Mutational analysis of a minibinder against a Periweissella DUF2507 protein

A tryptophan stood out among the leucines, isoleucines and charged side chains of a largely helical site on the target, a DUF2507 domain-containing protein from Periweissella. A 63-residue minibinder was modelled against this surface.

Target sequence: MIDATYEKLIAADGQPNAFAVNVLRDVLIPDVLQEDTASILYWAGKSLARKYPLASADEIVIFFLNAGFGELELIKDDTNQQYWRITGAFVDNRFTANENVPDFNLEAGFIAQQTEQQGDLAAEANFEVNAKKHEVKIHVQIDFTADVAL

Starting binder sequence: MNVEEFLELFMELFREPLEEVRAARRASGGKDERLARIERRLERAIERLAEEYEAVKRAREAQ

Predicted starting complex, target first:
Amino acid sequence: MIDATYEKLIAADGQPNAFAVNVLRDVLIPDVLQEDTASILYWAGKSLARKYPLASADEIVIFFLNAGFGELELIKDDTNQQYWRITGAFVDNRFTANENVPDFNLEAGFIAQQTEQQGDLAAEANFEVNAKKHEVKIHVQIDFTADVAL
Amino acid sequence: MNVEEFLELFMELFREPLEEVRAARRASGGKDERLARIERRLERAIERLAEEYEAVKRAREAQ
């Protein structure tokens, strides 16, 4: 019963309440945080990643499914940057329920901090949306401090 | 995840940033207005989430 959140999700009788989640994430929190919403959610995403350190990209994908953040996919993995994509029913619901672009800084901060912890290199991220496709792209910039001489 | 668990998650998510901003304010003697605003936002967010949590809990217990 102390339970991972995962065990509670798979044991629950019923689906997550999409309306309640939308109201909390897309109405109540932005209403309270106002212009600080983006920065505070990004910070909170980093705090979440520090609380739940994950060992791989695959574990981040699984966490996203279990947390109701969406279906996450690593699109591109370059030396100093990564591109991720978020799609799926949870993301569809947030785009459908809102006329404005929903905030994805919590997800961006989470991915940035996980990337930093996994690679021991500073990482930061932002997001861009394609509202017509219900797609979110997360850009992760990785700071490689390279003093490699030839 | 149900509504109560979601509210608890967000209250916990904001506590670490709140502790961090309070420490930064102590270190700066309370003179950074941006940090003061961020502290107030975090305190209000946690308070509002706690109010909703208690309301949901009371509604469940009344059933």

The binder's first helix ran from target V21 and L24 towards W43, while its second lay along target residues L28 to I40. Each variant was made from, and compared with, the best design then available, termed the reference. All structures and effects came from computed predictions, and none was measured.

With E12Y/L49P, binding was expected to decrease sharply relative to the starting design. Binder E12 had formed a salt bridge with target K51, and binder L49 had grazed target L28. The variant could not be placed reliably. The lost charge or a proline disrupting the second helix may have been responsible.

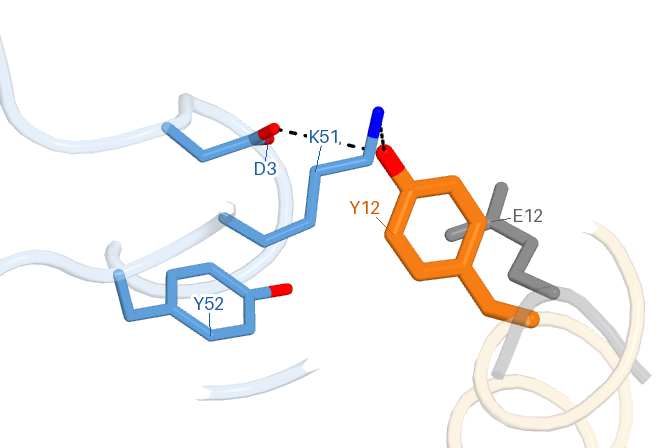
E12Y beside target D3, K51 and Y52, with the old side chain in gray, the new in orange and target residues in blue. Only one of the repeated predictions is pictured each time, with dashes for its possible hydrogen bonds; the discussion ignores those that don't recur across predictions.

L42F made the design a much poorer predicted binder. Binder L42, in the second helix, had rested against target I40, and no dependable arrangement emerged with phenylalanine. The space beside I40 was perhaps too tight for a rigid ring.

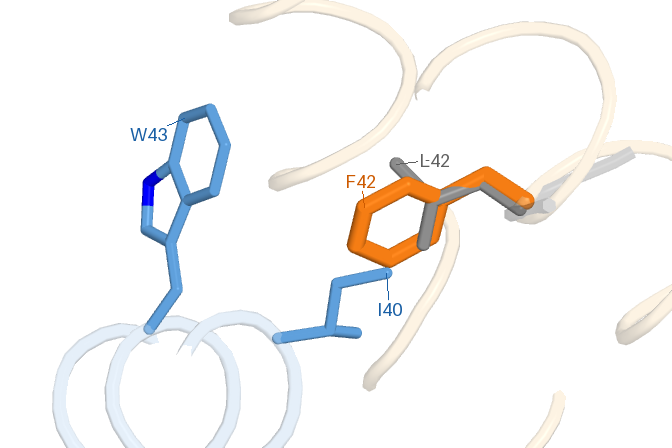
L42F superimposed on the earlier design's pose, with target I40 and W43.

In the F10A variant, the modelled interaction suffered. From the first helix, F10 had reached target R25, I29 and L106, whereas alanine held no stable contact. A methyl group was probably too short to cover this largely nonpolar patch.

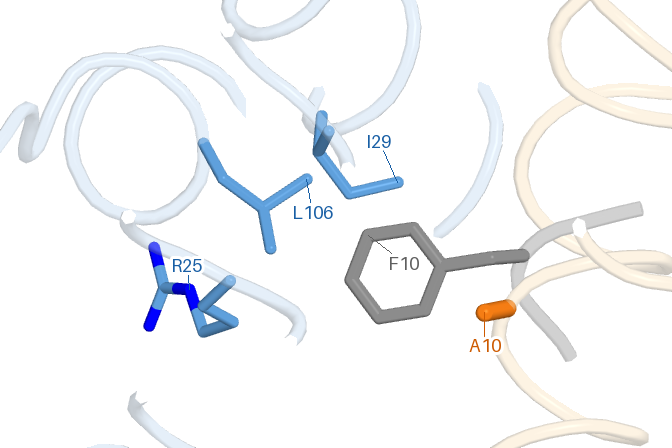
F10A with target R25, I29 and L106.

After E5Y, binding was expected to stay about level with the reference. Binder E5 had lacked a lasting partner, and the tyrosine lay against target K8. Neighbouring binder F6 exchanged target R25 for L9 and P16, without net benefit.

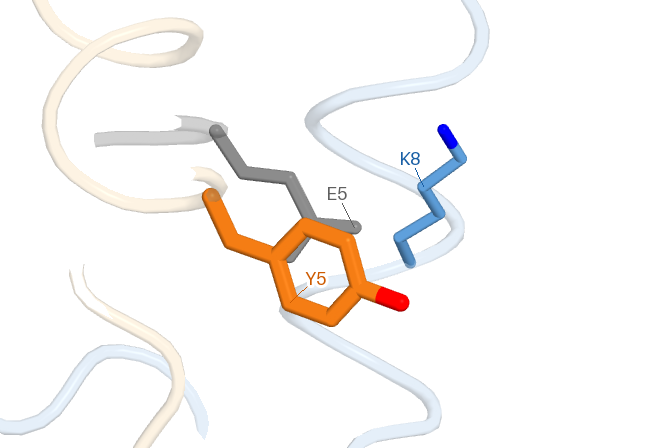
E5Y beside target K8.

R41W/R48K yielded a far poorer binder in the prediction. In the second helix, R41 had touched target L33 and Q34 and formed salt bridges with E35 and D36, while binder R48 had covered target L28 and V32. The variant's position was uncertain. Removing a positive charge beside the acidic pair was a plausible cause, although the mutations were not separated.

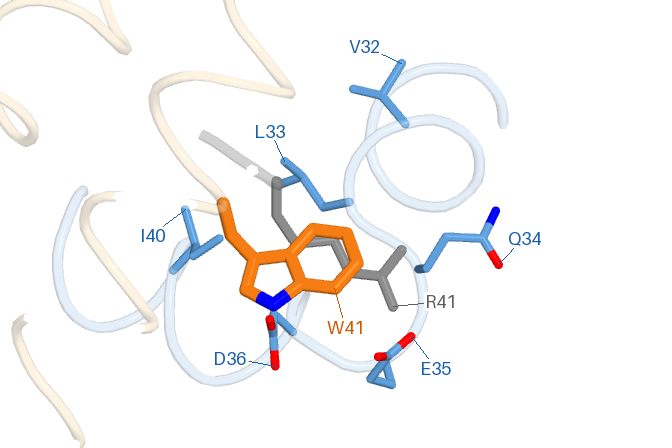
R41W with target V32, L33, Q34, E35, D36 and I40.

For E16T, the computed interaction was essentially unaffected. Binder E16 had met target S47 and paired with R50. Threonine retained S47 and hydrogen-bonded to target K51, which may have offset the lost salt bridge.

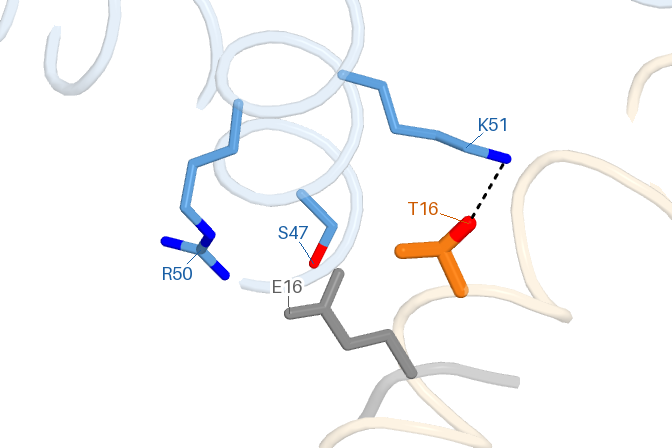
E16T with target S47, R50 and K51.

Once L7A/L49F was introduced, predicted binding fell steeply. L7 in the binder's first helix had contacted target L24, and L49 in the second had only brushed target L28. No trustworthy complex was obtained, so lost nonpolar contact at position 7 could not be distinguished from crowding at position 49.

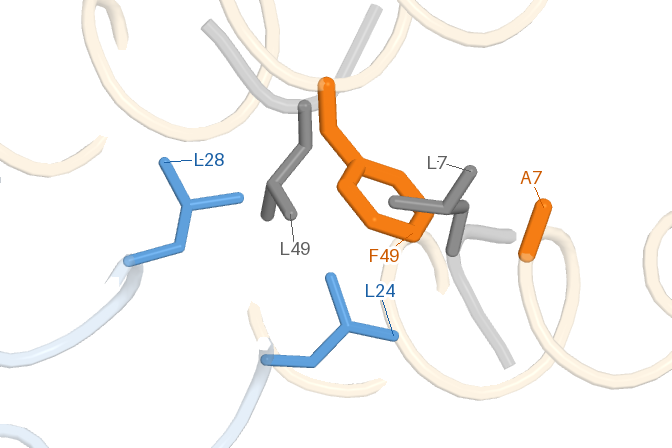
L7A/L49F with target L24 and L28.

Relative to the reference, F10M made the design a far better predicted binder. Of the ring's target partners, R25, I29 and L106, methionine kept I29. Elsewhere, binder V3, L9 and L13 gained target A20, L48 and S47, respectively, although binder F14 lost target I29. Given the alanine result, the position seemed to need a long nonpolar side chain, with flexibility perhaps letting the first helix settle. This variant became the reference.

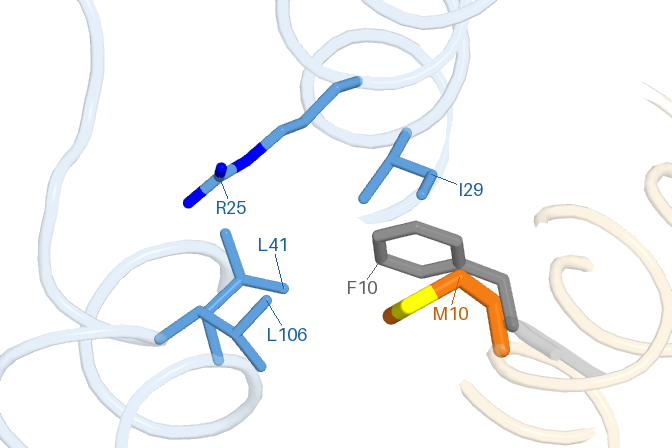
F10M with target R25, I29, L41 and L106.

With E16L/E20R, the modelled interaction suffered badly. Binder E16 had hydrogen-bonded to target S47 and paired with R50, and binder E20 had hydrogen-bonded to target W43. The replacements still touched S47 and W43 but lost these polar bonds, and the arginine brought a like charge near R50. This basic part of the target appeared to prefer acidic or polar partners.

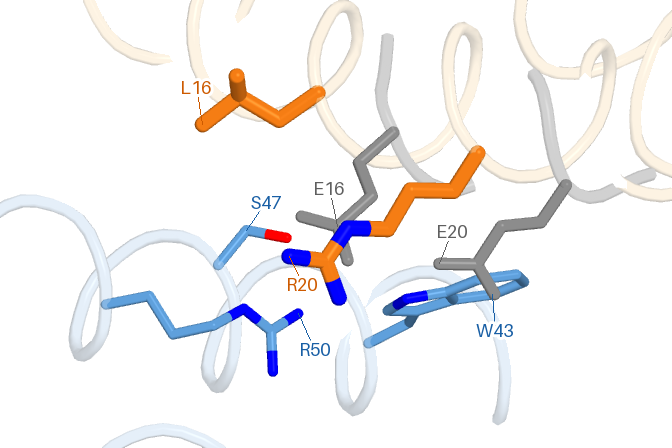
E16L/E20R with target W43, S47 and R50.

Following R15S, binding was expected to decrease. Neither side chain at this first-helix position engaged the target consistently, so the contacts did not explain the loss.

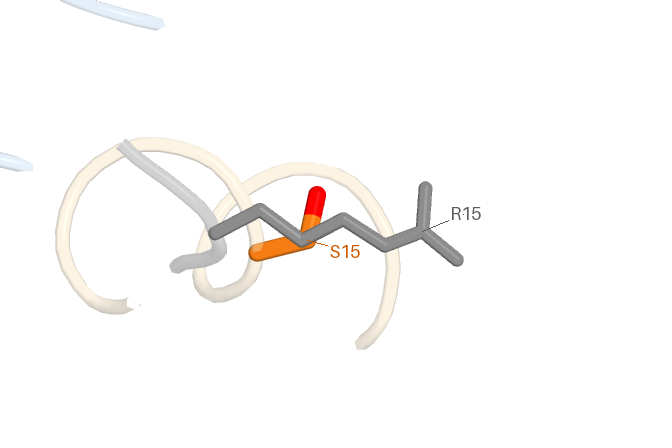
R15S, with no target residue near enough to be drawn.

I38M/L49M gave a roughly equivalent predicted binder. In the second helix, M38 preserved the isoleucine's contact with target I40, and M49 rested on target I29, which leucine had only skimmed. Nearby contacts were both gained and lost, and the pair of nonpolar exchanges appeared to be tolerated.

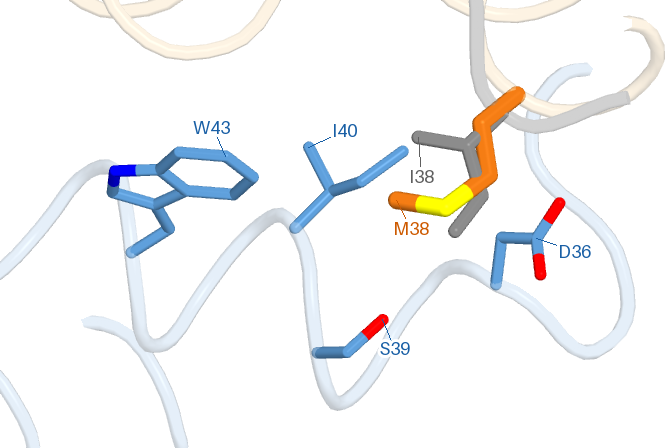
I38M with target D36, S39, I40 and W43.

In the R44A variant, the computed interaction hardly changed. Binder R44 had leaned on target V32, which alanine scarcely reached, and binder N2 gained target P16. The long arginine side chain seemed dispensable here.

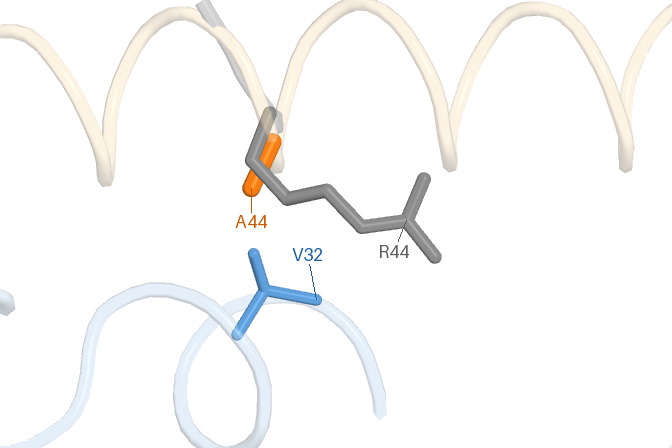
R44A beside target V32.

With F14M, expected binding dropped far below that of the reference. Binder F14 had sat against target I40, L41 and A44, whereas methionine made only glancing contact with these and L33. The broad ring probably filled this hydrophobic patch more fully, so the exchange favored at position 10 did not transfer one helical turn along.

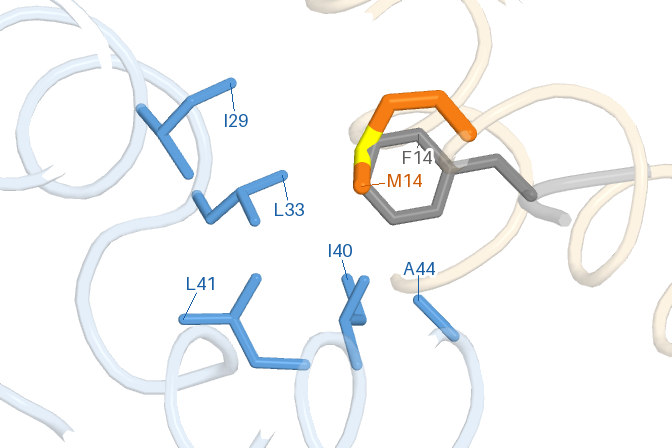
F14M with target I29, L33, I40, L41 and A44.

V21T/E43I made the design a better predicted binder and was carried forward. Binder V21 had contacted target W43, which threonine only grazed, and binder position 43 held no persistent target contact before or after. Binder L9 gained target K51, but the contacts offered no clear explanation, and neither mutation could be credited alone.

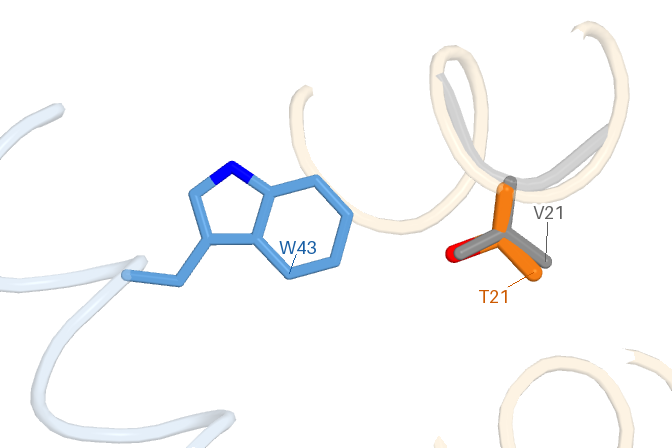
V21T beside target W43.

For P17N, the modelled interaction benefited. Like the proline, the binder's asparagine lay against target W43, but it added a hydrogen bond to target S47. Binder L13 gained target A44 and K51, and binder E16 moved its salt bridge from target R50 to K51. Both the new bond and the removal of proline from within the first helix may have helped. The variant became the reference.

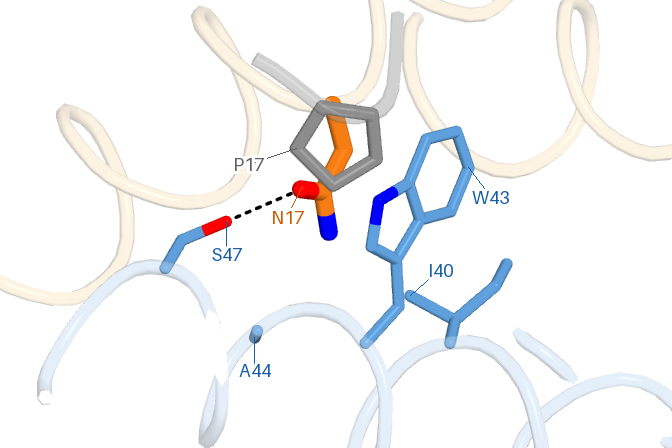
P17N with target I40, W43, A44 and S47.

After R41K, binding was expected to remain near the reference level. Lysine kept the salt bridges to target E35 and D36, lost Q34 and hydrogen-bonded to the backbone of L33. Together with the earlier tryptophan-containing variant, this suggested that positive charge mattered more than arginine's particular shape.

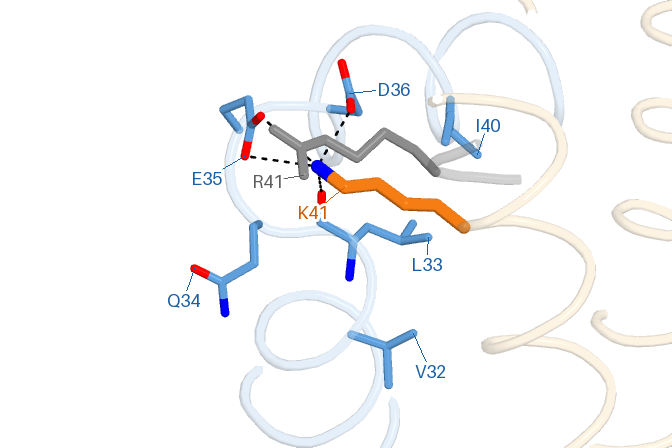
R41K with target V32, L33, Q34, E35, D36 and I40.

R34V produced a comparable binder in the prediction. R34, in the binder's second helix, had made marginal contact with target S39, and valine found no regular partner, consistent with a peripheral position. Binder E16 regained its salt bridge with target R50 without evident advantage.

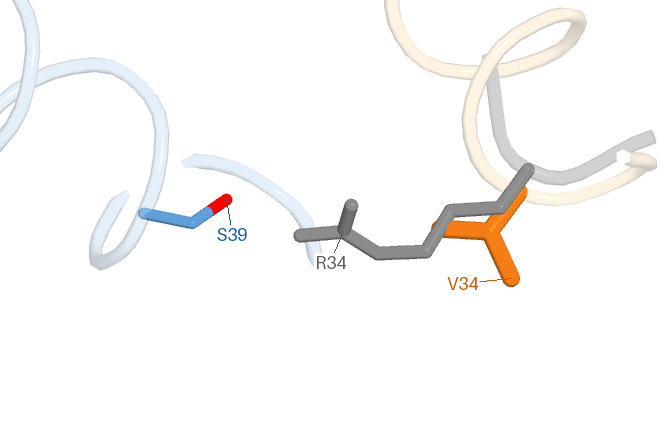
R34V near target S39.

With R48M, the computed interaction was largely unaffected. Methionine kept the arginine's contacts with target L28 and V32 and added I29, while binder M10 lost target L106, which it touched in the reference. The arginine had probably contributed through its hydrocarbon stem, which methionine could replace.

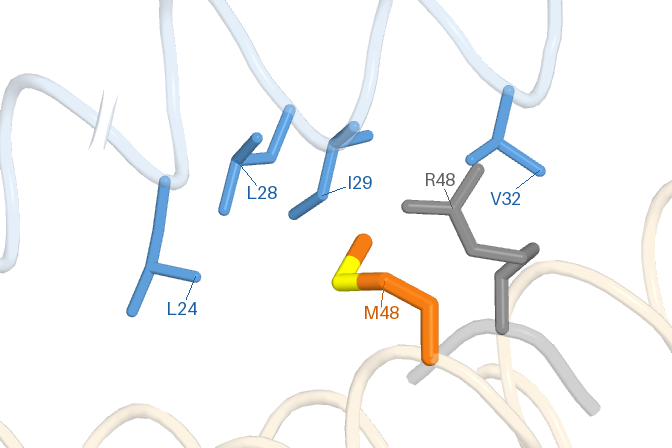
R48M with target L24, L28, I29 and V32.

Once I38L/L42E was introduced, binding was expected to decrease greatly. Both original binder residues had pressed against target I40, and the variant found no reliable placement. A carboxylate beside this nonpolar side chain was the likelier cause, since position 38 had tolerated methionine, but the leucine's effect was not isolated.

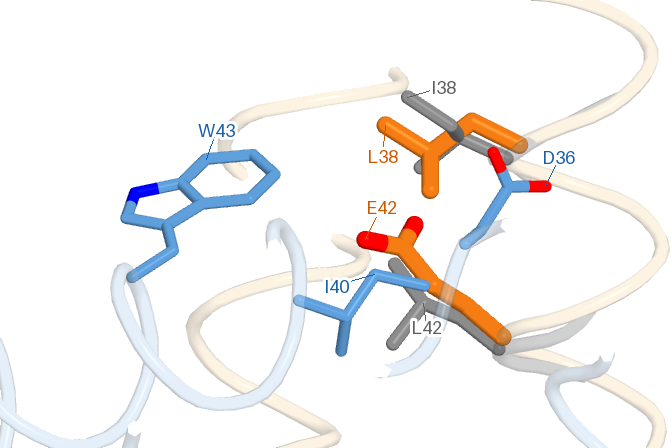
I38L/L42E superimposed on the earlier design's pose, with target D36, I40 and W43.

The best design overall carried F10M/P17N/V21T/E43I. Its interface was modelled with confidence, and its predicted binding was far better than that of the starting design.

Final binder sequence: MNVEEFLELMMELFRENLEETRAARRASGGKDERLARIERRLIRAIERLAEEYEAVKRAREAQ

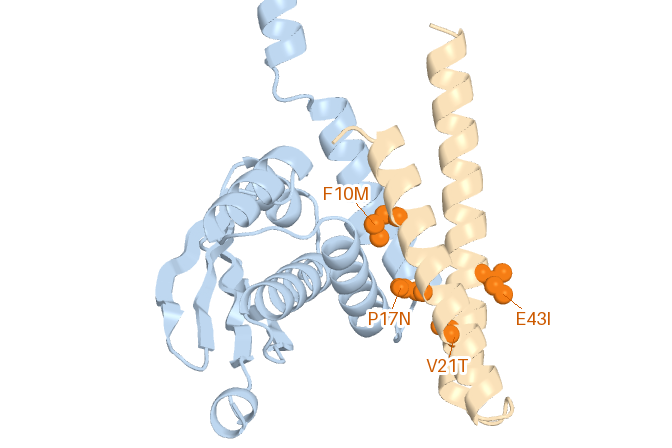
The final complex, with the target in pale blue, the binder in pale orange and side chains that differ from the start as orange spheres.

Taken together, the predictions favored a closely fitted hydrophobic core. At binder position 10, facing target I29 and L106, methionine was preferred to phenylalanine or alanine, whereas position 14 favored phenylalanine against target I40, L41 and A44. Binder F6, L7, L13, I38 and L42 extended this nonpolar surface. Around it, the predictions favored asparagine at binder position 17 beside target W43 and S47, acidic or polar residues at 16 and 20 near target R50 and K51, and a positive charge at 41 for target E35 and D36. Binder T21 and I43 were supported only as a pair, and binder R15 was preferred to serine for unclear reasons. Binder positions 5, 34, 44 and 48 tolerated the single mutations tried. The predictions argued against an aromatic ring at binder position 42 and, on the less certain evidence of paired mutations, against a charge there, a proline in the second helix, a shortened L7 or a positive side chain facing target R50.